The target was a bacterial protein annotated as Pathogenicity locus, possibly a single domain of it: MSEADREKAAKRRLEAVTSSFMRVPRLPVDVARDLLDAGYGHLDQLSGRSAESLLAEIKKRNPEANTTHLAALRLAIYVAETPSPDPKLLFLDCWQQAK

The starting design was a 94-residue minibinder: SMSPEERIRDAEKKRRLRVLLEELVALMRPRASEESIERVRDLVEVAEEYGTAEMVGKVLKRQVVSTLRRPAKTPEDYEILRRIDEKVDEVLES

Backbone model:
């Protein structure tokens, strides 16, 4: 991998790490990166969307995205929609099934 | 974008934030899983390597506070959270 390729990858990861998606506890950085690549720049933009619709958009650019992303997307949507989220629900395991 | 003088100040702030992070890791150990602490370290490291001190401070505050808020129960626990924000801000404003 060239130095330019490493620098590009690092910049993309920095963008994900500093994004508002990282306000979501335990959200994988790769999911935040996928949301950014799909055109979502801020957590608030997830309010009112379905996890399945977001996954479909993500898969257009990241075909390895699959249903294991759904838990992370559901958690992110919950946090986006909930001003004072219940701390007991801030784990990926809570979102393995549609609510 | 940054002048040489700004780069020197930025690097010094990062060093001070690294020292603070190591103190906060010690605070997190009895209250959080090693996995959670490792996640905090990994995310801060990205900002240290590729971002500014302000970005490092933002990531550090967000991740440490998030990690410690979940088990927080007592007024003392919440005072600890408040002091973390203050300590990060003091470094960034120096």
């Amino acid at each position: 991998m060239s130095e330019a390729d490493r620098e590009k990858a690092a910049k993309r990861r920095l963008e994900a790490v500093t994004s508002s998606f990282m306000r979501v506890p335990r959200l994988p950085v790769d999911v935040a990166r996928d949301l950014l690549d799909a055109g979502y720049g801020h957590l608030d933009q997830l309010s009112g969307r379905s996890a399945e619709s977001l996954l479909a958009e993500i898969k257009k650019r990241n075909p390895e995205a699959n249903t294991t992303h759904l838990a992370a997307l559901r958690l992110a949507i919950y946090v986006a929609e909930t001003p004072s989220p219940d701390p007991k629900l801030l784990f990926l395991d809570c979102w393995q099934q549609a609510k | 974008s940054m002048s040489p003088e700004e780069r020197i100040r930025d690097a010094e702030k990062k060093r001070r934030l690294r020292v603070l992070l190591e103190e906060l890791v010690a605070l997190m150990r009895p209250r959080a899983s090693e996995e959670s602490i490792e996640r905090v370290r990994d995310l801060v490291e990205v900002a240290e390597e590729y971002g500014t001190a302000e970005m490092v401070g933002k990531v550090l505050k967000r991740q440490v506070v998030s990690t410690l808020r979940r088990p927080a129960k007592t007024p003392e626990d919440y005072e600890i959270l408040r002091r973390i924000d203050e300590k990060v801000d003091e470094v960034l404003e120096s």

The site followed a target helix bearing Ala10, Arg13, Leu14 and Val17, then continued through Met22 and Arg23 into a loop containing Arg26 and Leu27. From binder helix 2, Leu43, Val46 and Tyr50 lay against the helical part, while Arg39 reached the loop. Binder helix 3 supplied Met55, Val59, Arg62 and Gln63, followed by Arg70 in a loop. All structures here were predicted, and each outcome came from a modelled interface score, with no experiment to confirm it.

Round 1 made the edit M55T in helix 3, and computed binding went down. The binder's Met55 had rested against target Leu14. With threonine there, the complex could not be modelled reliably, so no new contacts could be read. Threonine branches close to the backbone and is a poor helix former, which may have mattered here.

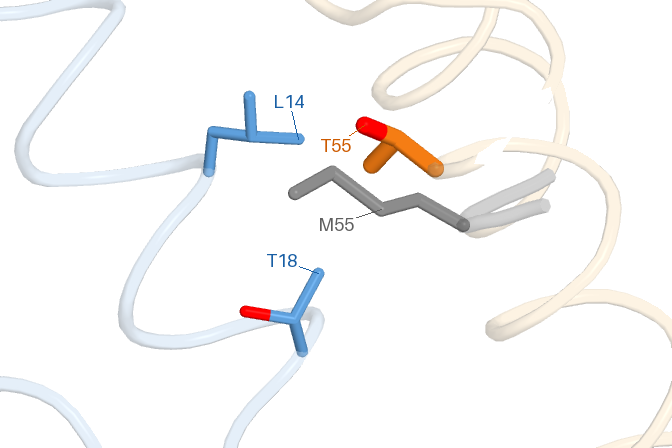
M55T beside target Leu14 and Thr18, with the old side chain in gray, the new one in orange and target residues in blue. The close-ups each come from a single predicted structure, whose polar contacts are dashed; the description keeps to bonds found in a majority of the models.

In round 2, L43F in helix 2 was predicted to bind far worse than the starting design. Binder Leu43 had fitted against target Val17 and Met22, and the variant had no dependable placement. Phenylalanine is also hydrophobic, so the likely difficulty was fitting a larger, rigid ring into a space suited to leucine.

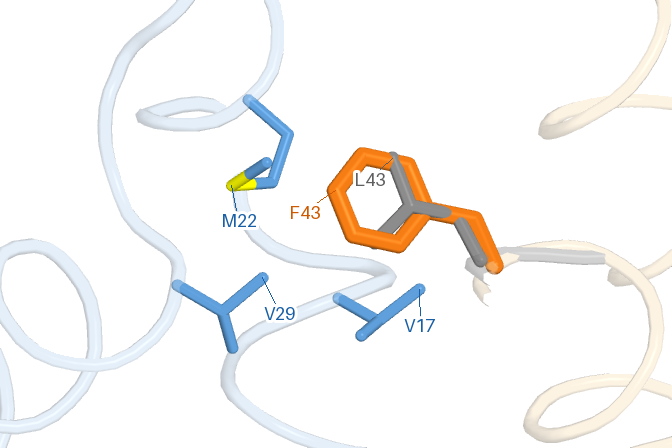
L43F laid onto the earlier design's pose, with target Val17, Met22 and Val29.

Round 3 combined L43F with K58H in helix 3, and the pair was far inferior to the starting design by the score. Binder Lys58 had only grazed target Thr18, and again the binding arrangement was uncertain. L43F alone had been enough for a large loss, so little could be learned about the histidine except that it offered no rescue.

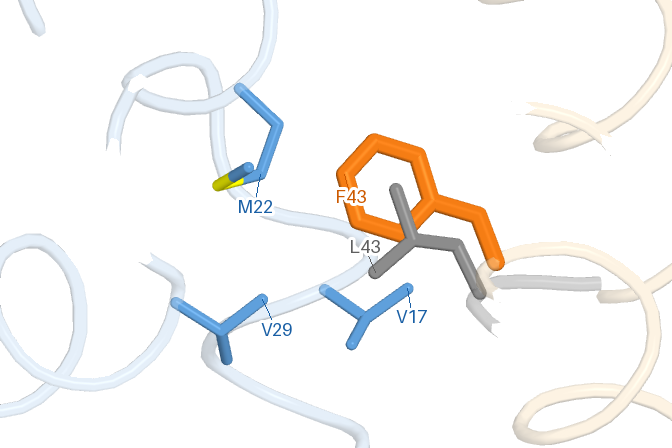
L43F with target Val17, Met22 and Val29.

With S36D in helix 2, round 4 saw computed binding go up sharply. Binder Ser36 had hardly reached target Arg26, whereas Asp36 formed a salt bridge with it. A negative carboxylate complements arginine's positive charge as a neutral hydroxyl cannot, which probably explained the gain. This variant became the best design so far, and S36D was carried forward.

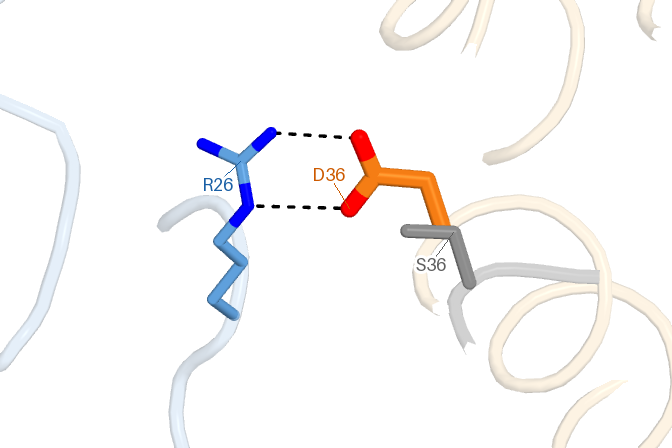
S36D with target Arg26.

Round 5 paired R39E with Y50N, both in helix 2, and was predicted to destabilize the complex severely. Binder Arg39 had lain along target Arg26 and hydrogen-bonded to the backbone of Leu27, while binder Tyr50 had covered target Ala10 and Leu14. Neither replacement kept a consistent contact, and the binder sat differently. Losing a hold at both ends of the site may have let it move, although the two effects could not be separated.

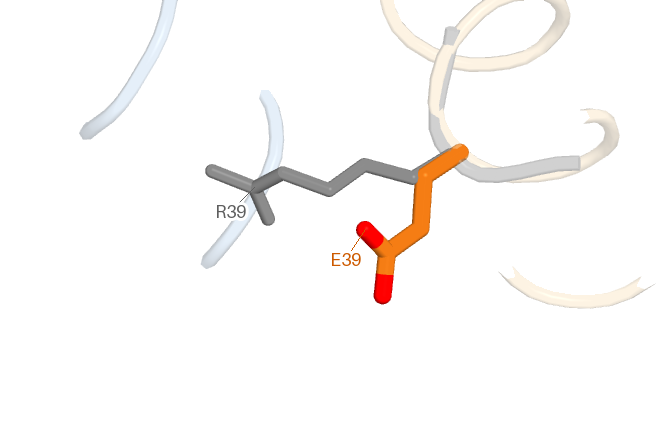
R39E, with the earlier binder laid onto the new pose and no target residue near enough to draw.

The loop edit R70F, in round 6, left computed binding about the same. Binder Arg70 had been close to the similarly charged target Arg26. Phenylalanine removed that pairing and settled against target Pro25, Pro85, Pro87 and Leu90, and binder Val59 picked up target Thr18. These changes looked favorable, so the contacts did not explain the flat result. Arg70 stayed.

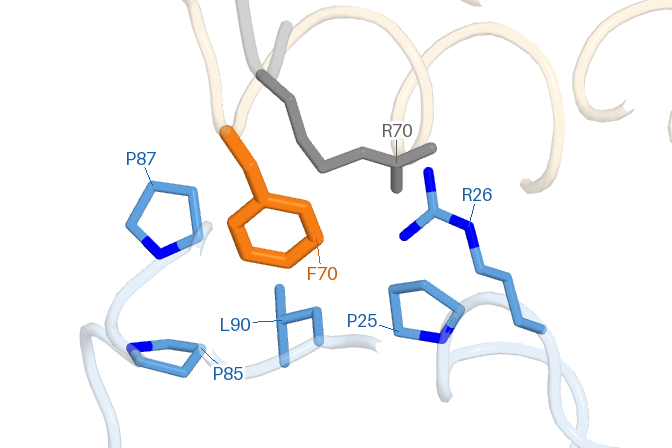
R70F among target Pro25, Arg26, Pro85, Pro87 and Leu90.

Round 7 tested R39K, which was predicted to diminish binding greatly. Lysine kept the charge but neither the contact with target Arg26 nor the bond to the Leu27 backbone. The binder's Asp36 salt bridge also disappeared, and its Leu43 and Val46 came away from target Met22 and Arg13, respectively. New contacts from binder Tyr50 to target Glu7 and binder Lys58 to target Thr18 did not compensate. In this design, arginine's flat, hydrogen-bonding guanidinium group seemed to help hold helix 2 in place.

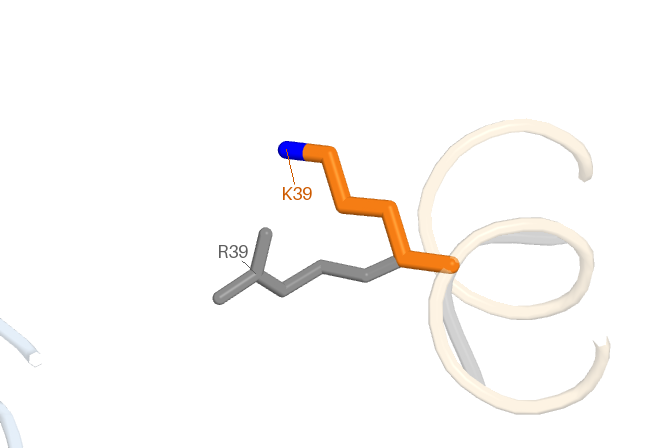
R39K, with the earlier binder laid onto the new pose and no target residue within drawing range.

Round 8 brought G51L and S66M together, and computed binding fell steeply. Binder Gly51, in the loop between helices 2 and 3, had just brushed target Leu14, as binder Ser66 in helix 3 had brushed target Pro25. The variant could not be placed with confidence. Glycine allows turns that leucine makes poorly, but strain in the loop and added bulk at position 66 were both possible causes.

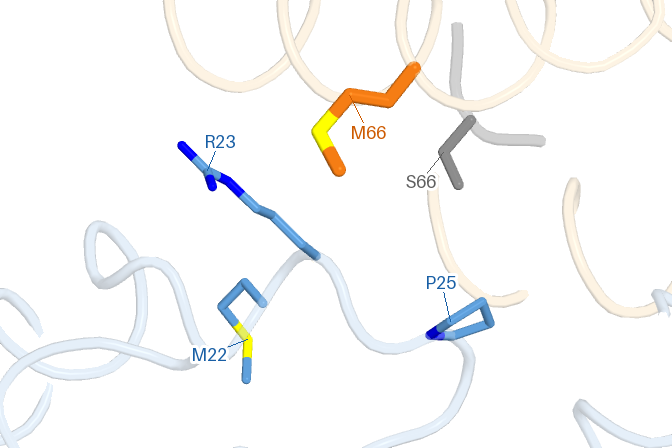
S66M with target Met22, Arg23 and Pro25.

R39N, in round 9, was far inferior by the score to the best design so far. Asparagine made no lasting contact in place of those with target Arg26 and Leu27, although binder Arg70 gained one with target Phe91. An amide can donate hydrogen bonds, but this one was probably too short to reach the target loop's backbone.

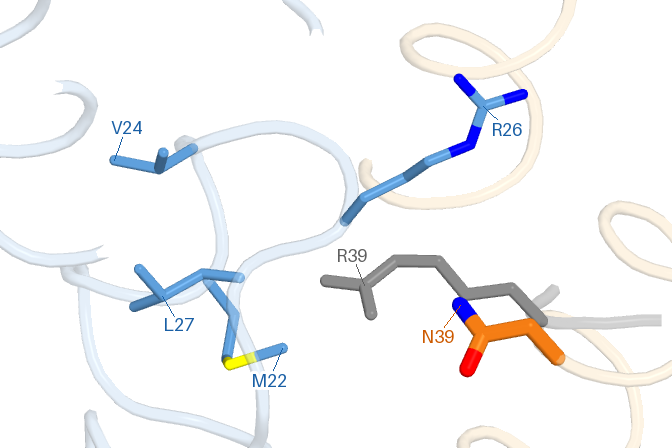
R39N with target Met22, Val24, Arg26 and Leu27.

Round 10 introduced M55N and R62N in helix 3, and the pair was predicted to boost binding. Binder Asn55 kept methionine's contact with target Leu14 and added Thr18. Binder Arg62 had bonded to the target's Ser19 backbone and leaned on Met22 and Arg23. Asn62 gave up target Met22, kept the rest, and added hydrogen bonds to the Thr18 backbone and to Arg23. Binder Lys58 and Val59 also closed onto target Thr18, and binder Val65 onto target Arg23.

A short, neutral amide plausibly suited the surroundings of target Arg23 better than another arginine and let the helix lie closer, though neither edit was tested alone. Both joined S36D in the best design so far.

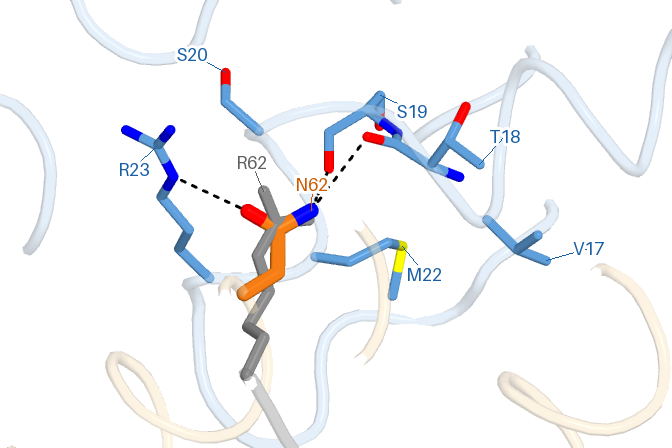
R62N with target Val17, Thr18, Ser19, Ser20, Met22 and Arg23.

In round 11, N55E was level with the new best design by the score. Glutamate touched target Leu14 and Thr18 just as asparagine had, suggesting that this position could accept a longer, charged side chain. Asn55 was retained.

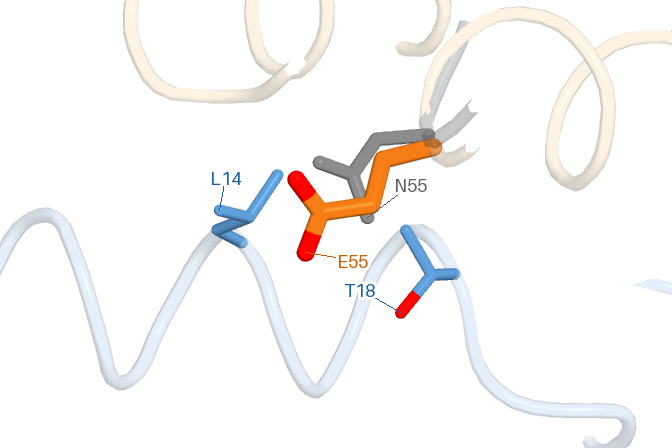
N55E with target Leu14 and Thr18.

Round 12 made L68A in helix 3, with essentially no change in computed binding. Neither leucine nor alanine engaged the target consistently, so trimming the side chain apparently took nothing from the interface. The edit was not kept.

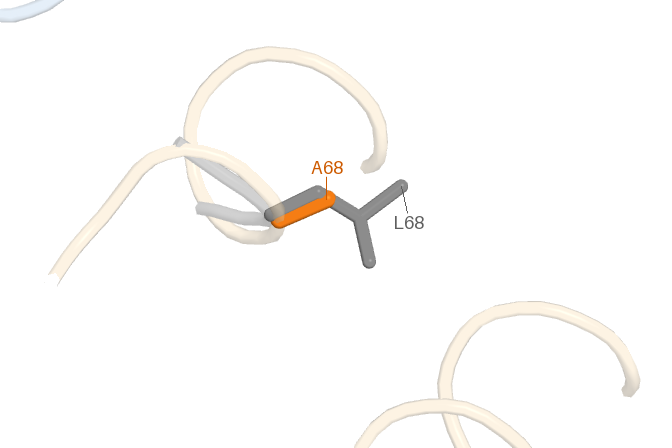
L68A, with no target residue close enough to draw.

E93R followed in round 13 and was predicted to bind about equally well. Position 93 lay in binder helix 4 and had no regular partner on the target before or after, which probably explained why reversing its charge mattered so little. Glu93 remained.

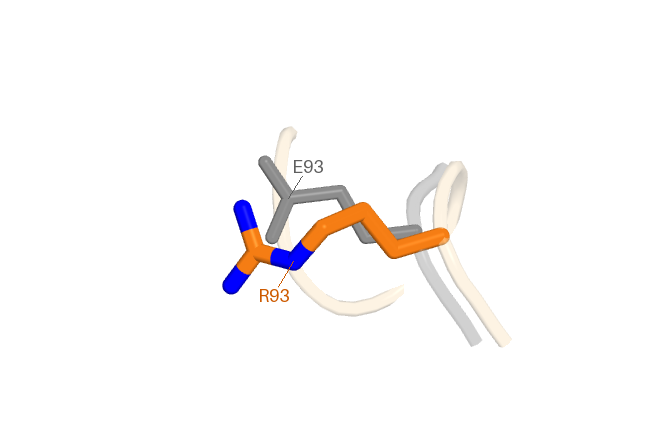
E93R, with no target residue near enough to show.

Round 14 joined Y50S to S66Y and was predicted to destabilize the complex. Binder Ser50 kept tyrosine's contact with target Ala10 and also met Leu14, while binder Tyr66 touched target Arg23 as serine had. The losses lay elsewhere: binder Asn62 no longer bonded to the target's Thr18 backbone, and binder Arg69 lost both its bond to the target's Arg23 backbone and its contact with Pro25. A bulky ring between these two binder residues may have nudged helix 3 away, but Y50S could have contributed.

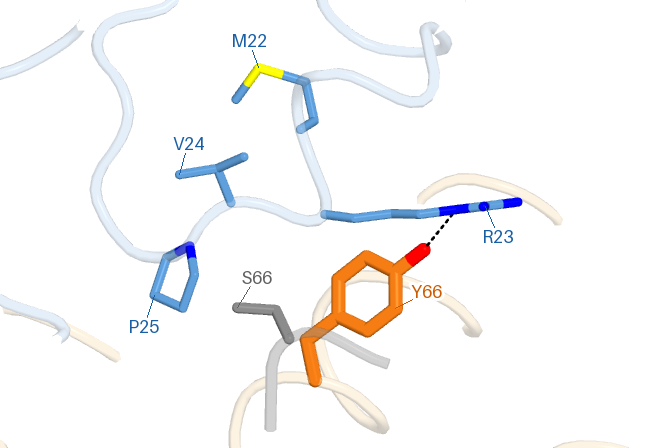
S66Y with target Met22, Arg23, Val24 and Pro25.

When round 15 combined L68A and E93R, computed binding held steady, as it had for each alone. Neither position engaged the target. Binder Arg69 slipped off target Pro25 without evident cost, and the best design so far stayed as it was.

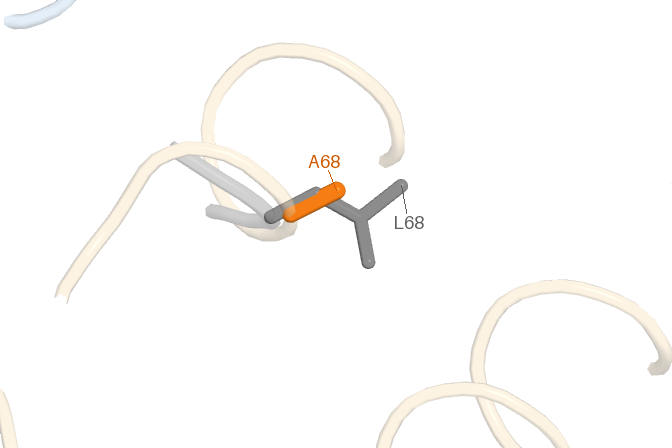
L68A, with no target residue within drawing range.

In round 16, R39K with R70S was predicted to bind about as well as the best design so far. Binder Arg39 had by now been bonding to the backbones of target Val24 and Leu27 while lying against Arg26, and lysine kept none of this. Binder Ser70 only skimmed target Pro87 but removed a positive charge near target Arg26. Binder Asn55 lost target Thr18.

The contacts did not settle why R39K was tolerated here after its large cost in round 7. Relief of charge repulsion may have offset the loss, or the round 10 edits may have made the binder less dependent on Arg39. Neither R39K nor R70S was carried forward.

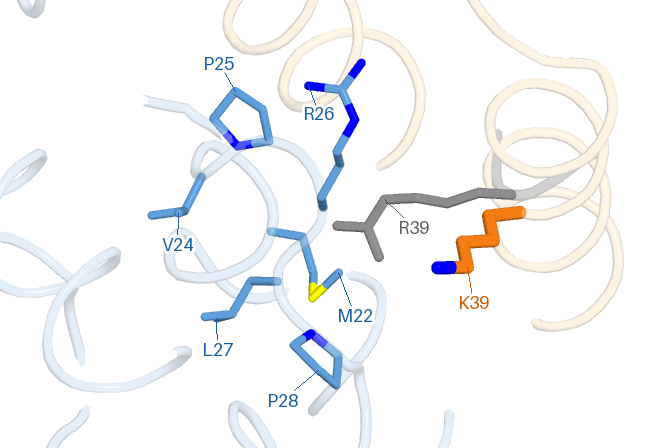
R39K with target Met22 and the stretch from Val24 to Pro28.

Round 17 tried V46R in helix 2 with V65A in helix 3, and the variant was predicted to bind much worse. Binder Val46 had nestled against target Arg13 and Val17, where arginine found no stable contact. Binder Ala65 still touched target Arg23, but binder Arg69 lost its bond to that residue's backbone. A long, positive side chain facing another arginine and a hydrophobic valine seemed the likelier problem, though V46R was not isolated.

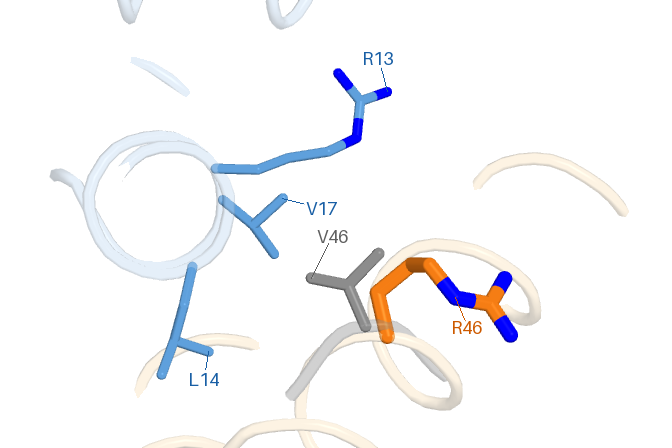
V46R with target Arg13, Leu14 and Val17.

S66W, in round 18, was inferior by the score. Binder Ser66 had sat against target Arg23. Tryptophan lay on target Pro25 and Arg26 instead, and binder Arg69 lost Pro25. That loss had been harmless in round 15, so poor accommodation of the large ring seemed a better explanation, consistent with the variants carrying methionine or tyrosine here.

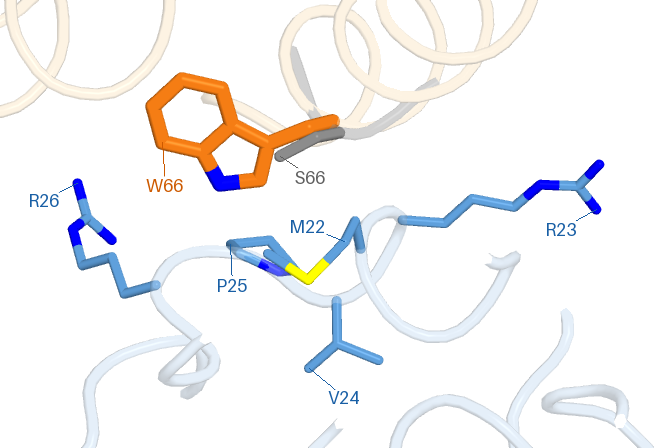
S66W with target Met22, Arg23, Val24, Pro25 and Arg26.

Round 19 made V65Q, and computed binding was about unchanged. Glutamine preserved valine's contact with target Arg23. Binder Val46 lost target Arg13 and binder Arg69 lost its bond to the target's Arg23 backbone, suggesting that neither interaction was essential. Val65 was kept.

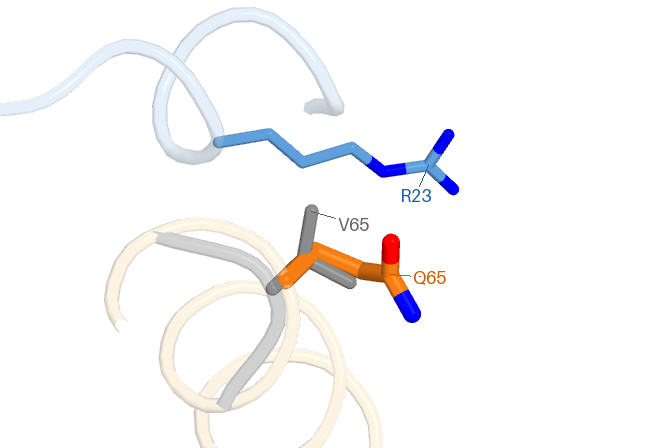
V65Q with target Arg23.

The best design overall came from round 10, carried S36D, M55N and R62N, and was predicted to bind far better than the start: SMSPEERIRDAEKKRRLRVLLEELVALMRPRASEEDIERVRDLVEVAEEYGTAENVGKVLKNQVVSTLRRPAKTPEDYEILRRIDEKVDEVLES

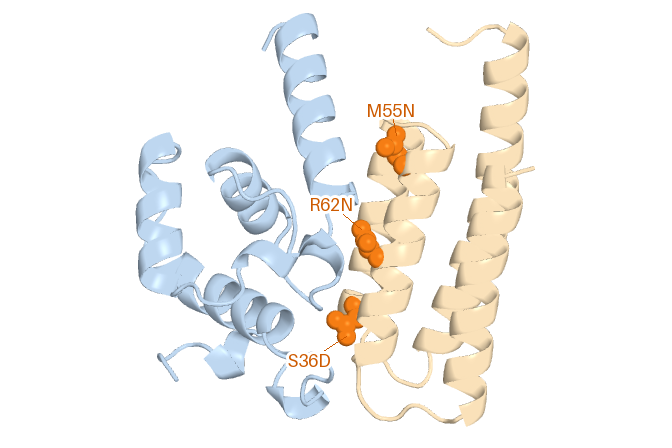
The whole final complex, with the target in pale blue, the binder in pale orange and the side chains that differ from the start as orange spheres.

In the confidently modelled final complex, two binder helices combined hydrophobic packing with hydrogen bonds to exposed target backbone. On helix 2, the predictions favored aspartate at 36 opposite target Arg26, the clearest gain from a single edit. They also favored arginine at 39 to reach the backbone of target Val24 and Leu27, although lysine was tolerated in one combination. Compact aliphatic side chains, Leu43 and Val46, suited the patch around target Val17.

On helix 3, the predictions favored asparagines at 55 and 62 as a pair, with Asn62 bonding to target Thr18, Ser19 and Arg23, and a small serine at 66. Binder Val59, Gln63 and Arg69 added packing or backbone bonds but were never varied. Position 55 accepted glutamate, 65 glutamine and 70 phenylalanine, while the edits at 68 and 93 made no appreciable difference. The predictions argued against an aromatic ring at 43, bulk at 66, threonine at 55 and, in most settings, replacing Arg39. Less certainly, because they appeared only in paired edits, arginine at 46 and leucine in place of the binder's Gly51 were also disfavored.